Mutational analysis of a minibinder against a YbjN domain-containing protein

The target was a bacterial YbjN domain-containing protein.

Target sequence: MDENEVVPLSRSLLDAWLVKHEFRSQQSSDNRCLLSFSYSENTDCELEYSIVVTEGEDAQLSVRGWSDKKFRSADRPSLLEVINEYHDGYRWPLIRIREQGRRINLDTSLDVDLSAGVSFALFDDLLTGFLDNTYSFWIFMSKKDV

Starting binder sequence: VEIEDQYAYEVLEVDGERRFYYLRLRIERVDGRRHYRARVTILDDATGSLVFQRSEEFDGDRDFTQEELLALMRAIVAQ

Predicted structure:
């Protein structure tokens, strides 16, 4: 495949990316795959990702990452400060608080409009960069007293 | 010690919103006994945004069919 050729976003790009990196994934639908990474001492957590490829006129890549860490709703002010600190130093990923009753989860996200097409080289850079930056965020989090 | 992971997935509509439900059932076998660790994750179907995550642990000695995994997943969510 020509990695620099601009092509329509497709599930085939995702499949090629998974093969290139030898990732084991769970296919959950025509347009989603899930990645799971075992506990790492560097992050002190497990990481999971959802990759959604939407084809067609509204072609879009939507990626989310999260850990198995849980926080309490009482930690919200401290979490907001830590998230803002991270954003001051890093351009991406976007980090958001997700509340569930008295518990908080954090997720990282990337949403990219690719209706004009994408090369495999760019697709690879976006996804690999997101995985690396999410990993780095959780290393940063592992050093915070929250 | 033997560890096996089993998975179940489904898309459900809740309150007019499509959500992706995902179960990982981790089965740990020691001396003929089984310990189960179930983790349920709910995502917004369109974006993958995390909506809900819950873990449960229990002992048992049964095998799960795909239908039973889906039922377990729904039972954990309903708690």
């Amino acid at each position: 495949m020509d990695e620099n050729e601009v092509v329509p976003l497709s599930r085939s790009l995702l499949d090629a990316w998974l093969v290139k990196h030898e990732f084991r994934s769970q296919q959950s639908s025509d347009n989603r795959c899930l990645l799971s990474f075992s506990y790492s001492e560097n992050t002190d957590c497990e990481l999971e990702y959802s990759i959604v490829v939407t084809e067609g006129e509204d072609a879009q890549l939507s990626v989310r990452g999260w850990s198995d860490k849980k926080f309490r709703s009482a930690d919200r002010p401290s979490l907001l400060e830590v998230i803002n600190e991270y954003h001051d130093g890093y351009r991406w990923p976007l980090i958001r608080i997700r509340e569930q009753g008295r518990r908080i989860n954090l997720d990282t996200s990337l949403d990219v409009d690719l209706s004009a097409g994408v090369s495999f080289a760019l697709f690879d850079d976006l996804l690999t960069g997101f995985l690396d930056n999410t990993y780095s965020f959780w290393i940063f989090m592992s050093k915070k007293d929250v | 010690v033997e560890i096996e992971d089993q998975y179940a997935y489904e898309v459900l509509e809740v309150d007019g919103e499509r959500r992706f439900y995902y179960l990982r059932l981790r089965i740990e076998r020691v001396d003929g006994r089984r310990h189960y660790r179930a983790r349920v994750t709910i995502l917004d179907d369109a974006t993958g945004s995390l909506v809900f995550q819950r873990s449960e642990e229990f002992d048992g000695d049964r095998d799960f069919t795909q239908e039973e995994l889906l039922a377990l997943m729904r039972a954990i969510v309903a708690q």

All structures and outcomes described here were predicted computationally rather than measured, and real binding may differ.

In step 1, Tyr9→Trp/Phe20→Leu made predicted binding stronger. On the binder's first strand, Tyr9 had rested against target Ser28, whereas the broader indole also reached Gln26 and Gln27. On the second strand, Leu20 covered the same target residues as the phenylalanine: Ser28, Arg32 and Leu34. Binder Ser49 lost its hydrogen bond to target Arg98. The wider packing of Trp9 offered a plausible explanation, although neither mutation was tested alone. This design became the template, the best so far and the basis for further mutations.

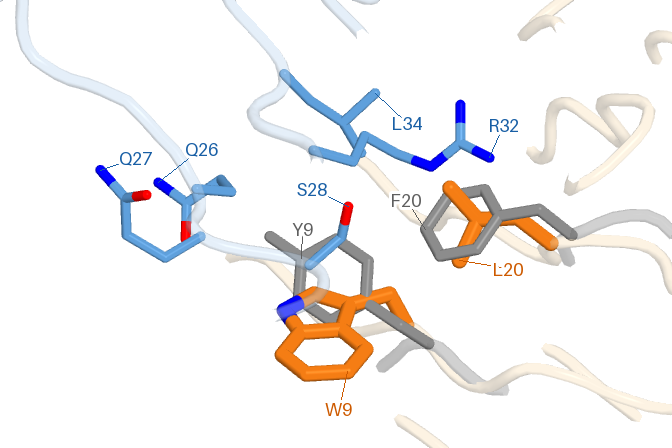
Tyr9→Trp/Phe20→Leu, with old side chains in gray, new ones in orange, and target Gln26, Gln27, Ser28, Arg32 and Leu34 in blue. In every panel, a dashed line is a polar contact in that particular model; the text counts only contacts that most of the models share.

In step 2, Leu50→Arg/Val51→Arg ranked worse and was discarded. Arg50, in a binder loop, preserved the leucine's packing against target Trp66 and Asn105 and added a salt bridge to Asp107, but it brought a positive charge near target Lys70. Binder position 51 only grazed target Gln100 with either side chain. Repulsion, together with losses elsewhere that included the salt bridge from binder Arg39 to target Asp68, may have outweighed the new pairing.

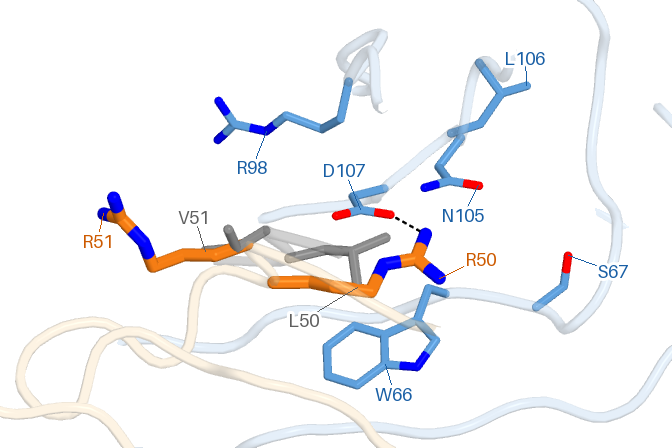
Leu50→Arg/Val51→Arg near target Trp66, Arg98, Asn105 and Asp107.

With Ala46→Lys/Ser49→Gly in step 3, predicted affinity fell sharply, and the template was kept. Binder loop position 46 remained in only marginal contact with target Arg32 and Val52. Glycine at 49 removed the serine's hydrogen bond to target Arg64 and may also have loosened the loop, but the effects of the two mutations could not be separated.

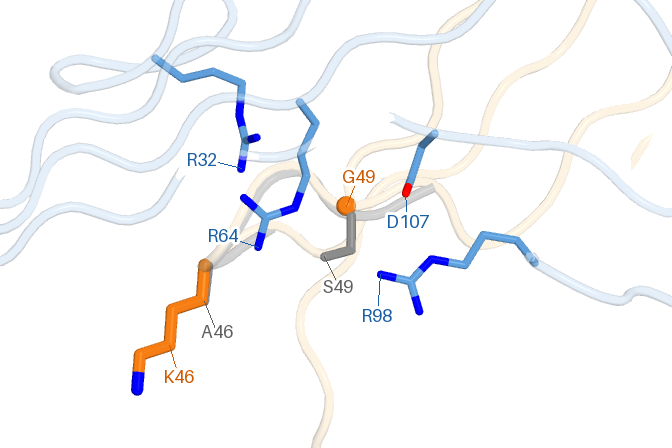
Ala46→Lys/Ser49→Gly with target Arg32, Arg64, Arg98 and Asp107.

Step 4 introduced Trp9→Gln, which was predicted to bind more weakly. Glutamine still lay against target Ser28 and hydrogen-bonded to the Gln27 backbone, but gave up the indole's packing on Gln26 and Gln27. Nearby, binder Leu20 lost contact with target Leu34, and binder Tyr22 lost its hydrogen bond to target Ser36. A broad ring appeared to serve this strand better than a flexible amide, and Trp9 stayed.

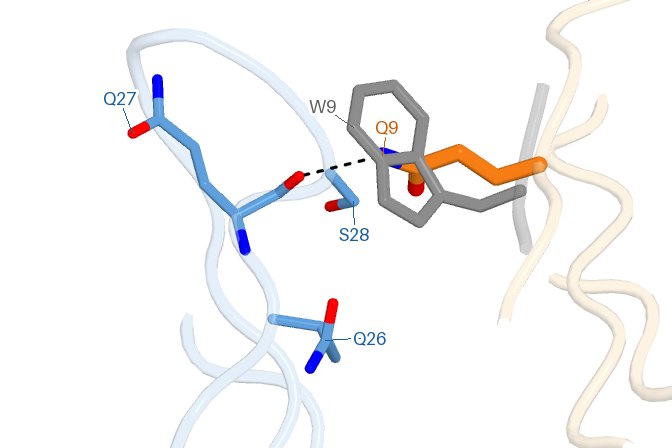
Trp9→Gln beside target Gln26, Gln27 and Ser28.

In step 5, Trp9→Lys/Phe52→Thr decreased predicted affinity and was not retained. Of the tryptophan's target partners, Lys9 kept only Ser28, while Thr52, on the binder's fourth strand, still met target Gln100. Binder Ser55 gained a hydrogen bond to target Lys70, but binder Leu20 no longer packed against target Arg32 or Leu34. As in step 4, removing the indole may have unsettled the neighboring strand.

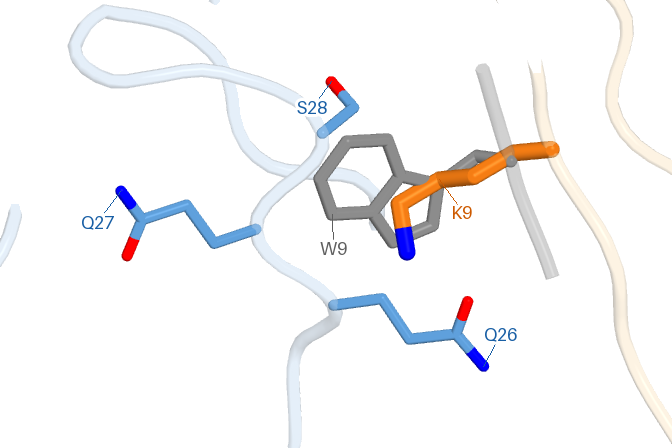
Trp9→Lys beside target Gln26, Gln27 and Ser28.

Phe52→Met, in step 6, left predicted affinity essentially unchanged, so the template kept Phe52. Methionine lay against target Gln100 as the ring had, suggesting that this contact did not require an aromatic side chain. A new hydrogen bond from binder Arg24 to the backbone of target Phe37 brought no evident benefit.

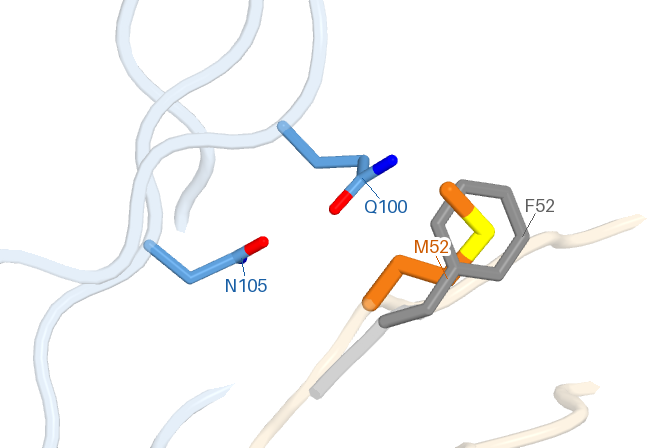
Phe52→Met with target Gln100 and Asn105.

In step 7, Arg39→Leu made predicted binding much weaker and was rejected. From the binder's third strand, Arg39 had formed salt bridges with target Glu46, Glu48 and Asp68, whereas leucine merely packed against Asp68. Binder Arg24 picked up a salt bridge to target Glu48, but the acidic cluster apparently still needed a positive partner at position 39.

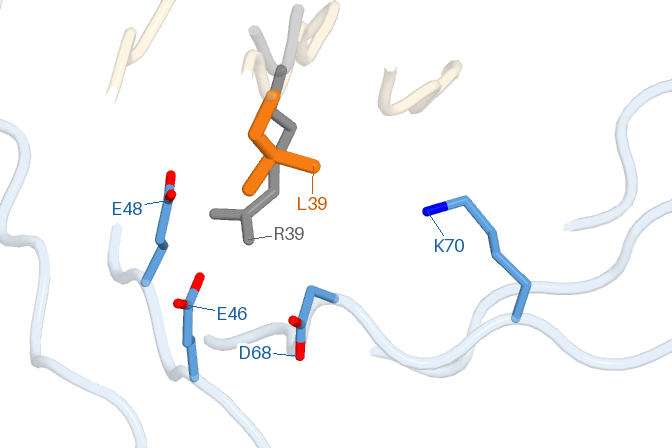
Arg39→Leu among target Glu46, Glu48, Asp68 and Lys70.

Leu20→Gly ranked worse in step 8, and the leucine was kept. Without a side chain, position 20 no longer made stable contact with target Ser28, Arg32 or Leu34. Binder Tyr22 engaged target Arg32 but lost its hydrogen bond to Ser36. Both the missing nonpolar surface and glycine's low preference for strands could have contributed.

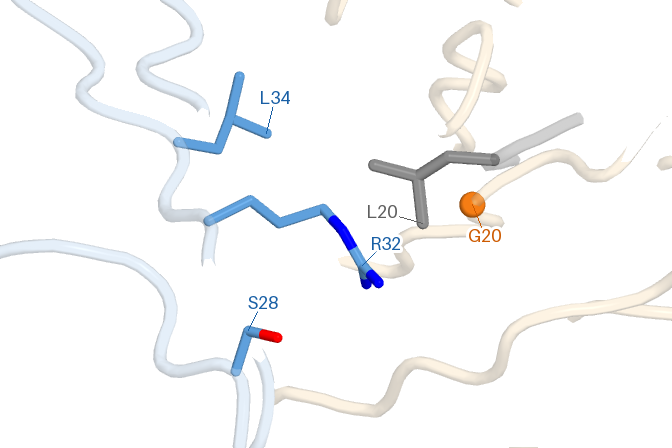
Leu20→Gly opposite target Ser28, Arg32 and Leu34.

In step 9, Gly48→Ala caused a large decrease in predicted affinity and was discarded. This binder loop glycine had lightly brushed target Arg32, Ser50, Val52, Arg64 and Trp66. Alanine remained near all but Trp66, and the backbone of binder Thr47 gained a hydrogen bond to target Arg64. These contacts did not account for the penalty; the loop may have needed a backbone conformation more accessible to glycine.

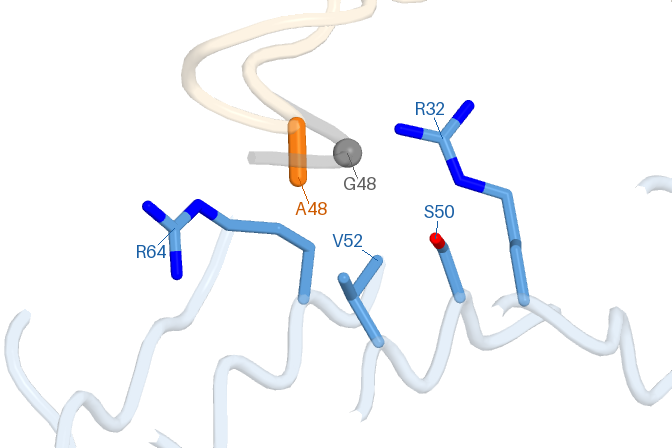
Gly48→Ala with target Arg32, Ser50, Val52 and Arg64.

Step 10 tested Gly48→Ala/Phe52→His, and predicted binding was weaker than for the template, which stayed in place. Ala48 repeated the contacts of step 9, and His52 took over the phenylalanine's packing on target Gln100. Why the decline was smaller than with Ala48 alone was not apparent from the contacts.

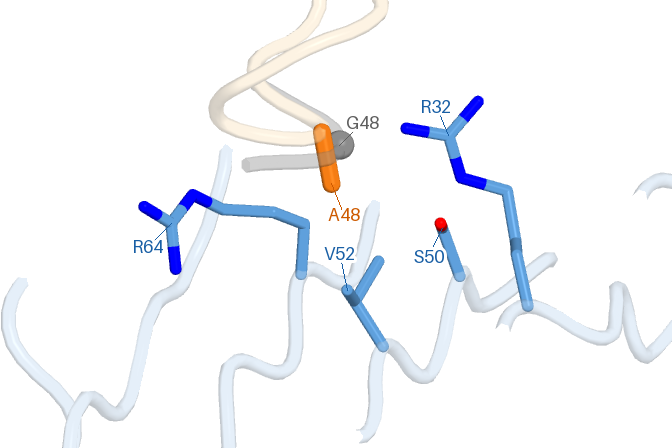
Gly48→Ala in the double mutant, near target Arg32, Ser50, Val52 and Arg64.

In step 11, Arg24→Leu ranked far worse and was not adopted. On the binder's second strand, the arginine had lain against target Ser36 and formed a salt bridge with Glu46, while leucine found no lasting partner. Binder Arg39 also lost its bridge to target Asp68. As in step 7, a neutral, shorter side chain seemed poorly matched to this acidic region.

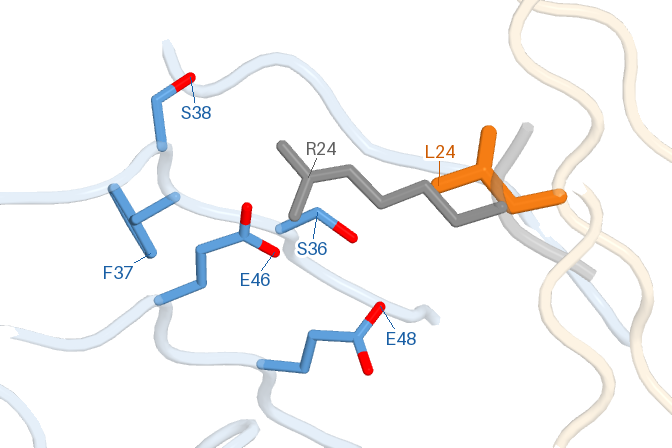
Binder Arg24→Leu facing target Ser36, Phe37, Ser38, Glu46 and Glu48.

With Leu50→Pro in step 12, predicted affinity rose. Leucine had contacted target Trp66 and Asn105; proline packed against Trp66, Arg98 and Asp107, and its backbone accepted a hydrogen bond from Arg98. Binder Gln53 lost a hydrogen bond to target Lys70. Proline restricts backbone rotation and may have held the loop in a shape suited to this surface. The mutant became the template.

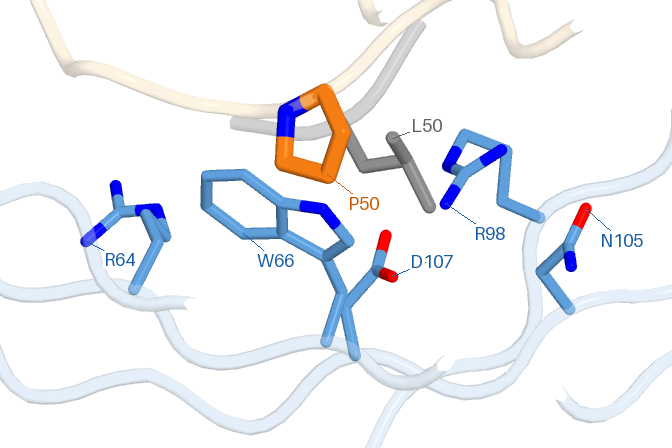
Leu50→Pro with target Arg64, Trp66, Arg98, Asn105 and Asp107.

In step 13, Trp9→Asp/Pro50→Leu was predicted to bind much more weakly and was dropped. Trp9 had packed against target Gln27 and Ser28 in this template, but the short aspartate scarcely reached Gln27. Leu50 returned to target Trp66 and Asn105, forfeiting the contacts with Arg98 and Asp107. Given steps 4 and 12, both mutations probably contributed.

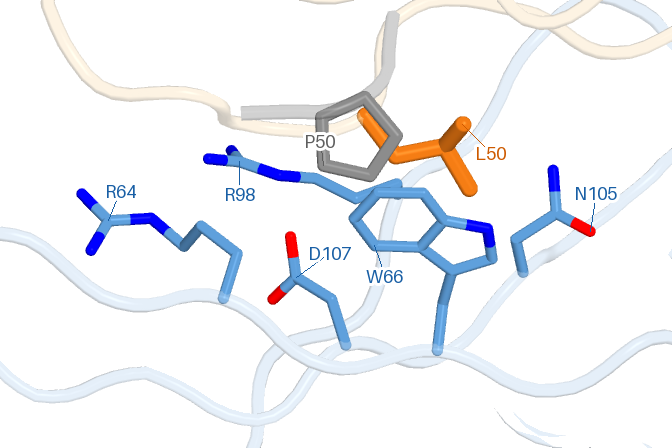
Pro50→Leu with target Arg64, Trp66, Arg98, Asn105 and Asp107.

Arg39→Lys/Arg54→Glu increased predicted affinity in step 14, and both mutations entered the template. Lys39 maintained the salt bridges to target Glu46 and Asp68, though not to Glu48. On the binder's fourth strand, Arg54 had lacked a stable partner, whereas Glu54 paired with target Arg103. Adjacent binder Gln53 gained packing against target Trp66 and Arg98 and a hydrogen bond to the Ser67 backbone. The charge reversal may have drawn this strand toward the target, although its effect was not isolated.

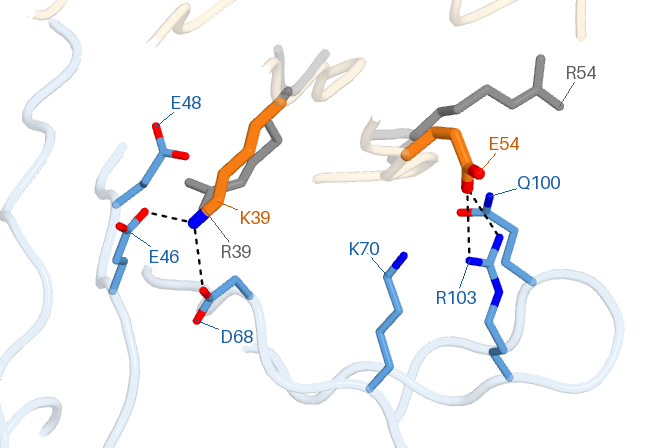
Arg39→Lys/Arg54→Glu with target Glu46, Glu48, Asp68, Lys70, Gln100 and Arg103.

In step 15, Lys39→Arg/Phe52→Thr made predicted binding weaker, leaving the template unchanged. Arg39 regained target Glu48 but lost Asp68, and Thr52 only skimmed target Gln100, where phenylalanine had packed. Binder Gln53 lost its contacts with target Trp66 and Ser67. The small threonine may have supported the fourth strand less well, but here, as in step 5, it was accompanied by another mutation.

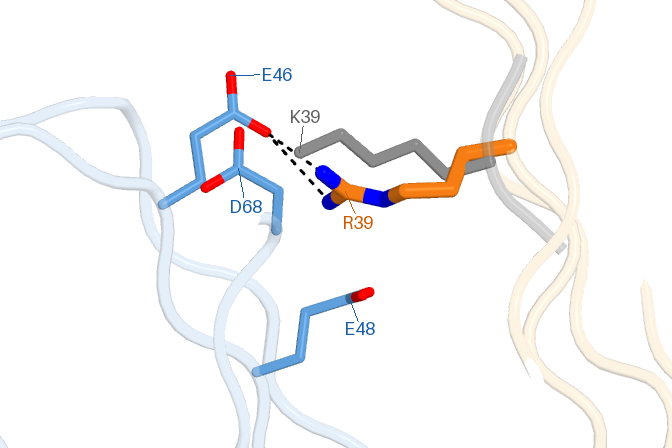
Lys39→Arg among target Glu46, Glu48 and Asp68.

In step 16, Tyr7→Phe ranked about level with the template and was not carried forward. This residue on the binder's first strand still packed against target Gln26 and now also reached Ser36, while binder Arg24 gained a salt bridge to target Glu48. The tyrosine hydroxyl thus seemed dispensable, and the added contacts gave no clear advantage.

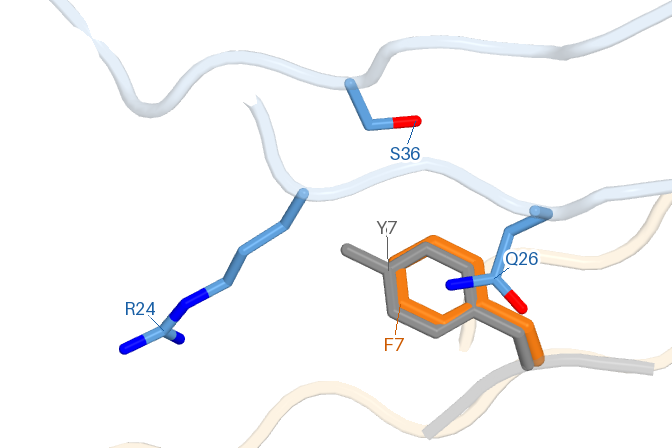
Tyr7→Phe beside target Arg24, Gln26 and Ser36.

The best design overall was that of step 14, carrying Tyr9→Trp/Phe20→Leu/Arg39→Lys/Leu50→Pro/Arg54→Glu. It ranked far better than the starting binder, and its interface was predicted with confidence.

Final binder sequence: VEIEDQYAWEVLEVDGERRLYYLRLRIERVDGRRHYRAKVTILDDATGSPVFQESEEFDGDRDFTQEELLALMRAIVAQ

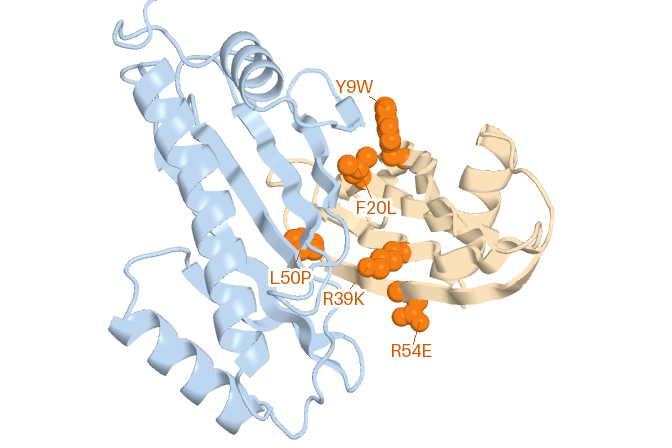
The whole final complex, with the target in pale blue, the binder in pale orange and side chains that differ from the start as orange spheres.

Taken together, the predictions favored a binder with positive side chains at positions 24 and 39, facing the target's acidic cluster of Glu46, Glu48 and Asp68. They also favored a broad aromatic ring at binder position 9 over target Ser28, and a hydrophobic side chain at 20 against target Ser28, Arg32 and Leu34. In the binder loop, the preferred residues were Gly48 and Pro50, the latter against target Trp66 and Arg98. Binder Ser49, bonded to target Arg64, and binder Glu54, paired with target Arg103, were supported only by double mutants. Position 52 accepted phenylalanine or methionine, and position 7 tyrosine or phenylalanine. Binder Tyr22, Arg26, Thr41, Leu43, Asp45 and Gln53 also lined the final interface but were never varied. The predictions argued most strongly against replacing the charge at 24 or 39 with leucine or adding a side chain at 48. They also disfavored glycine at 20, smaller polar residues at 9 and, less certainly, arginine at 50 or threonine at 52.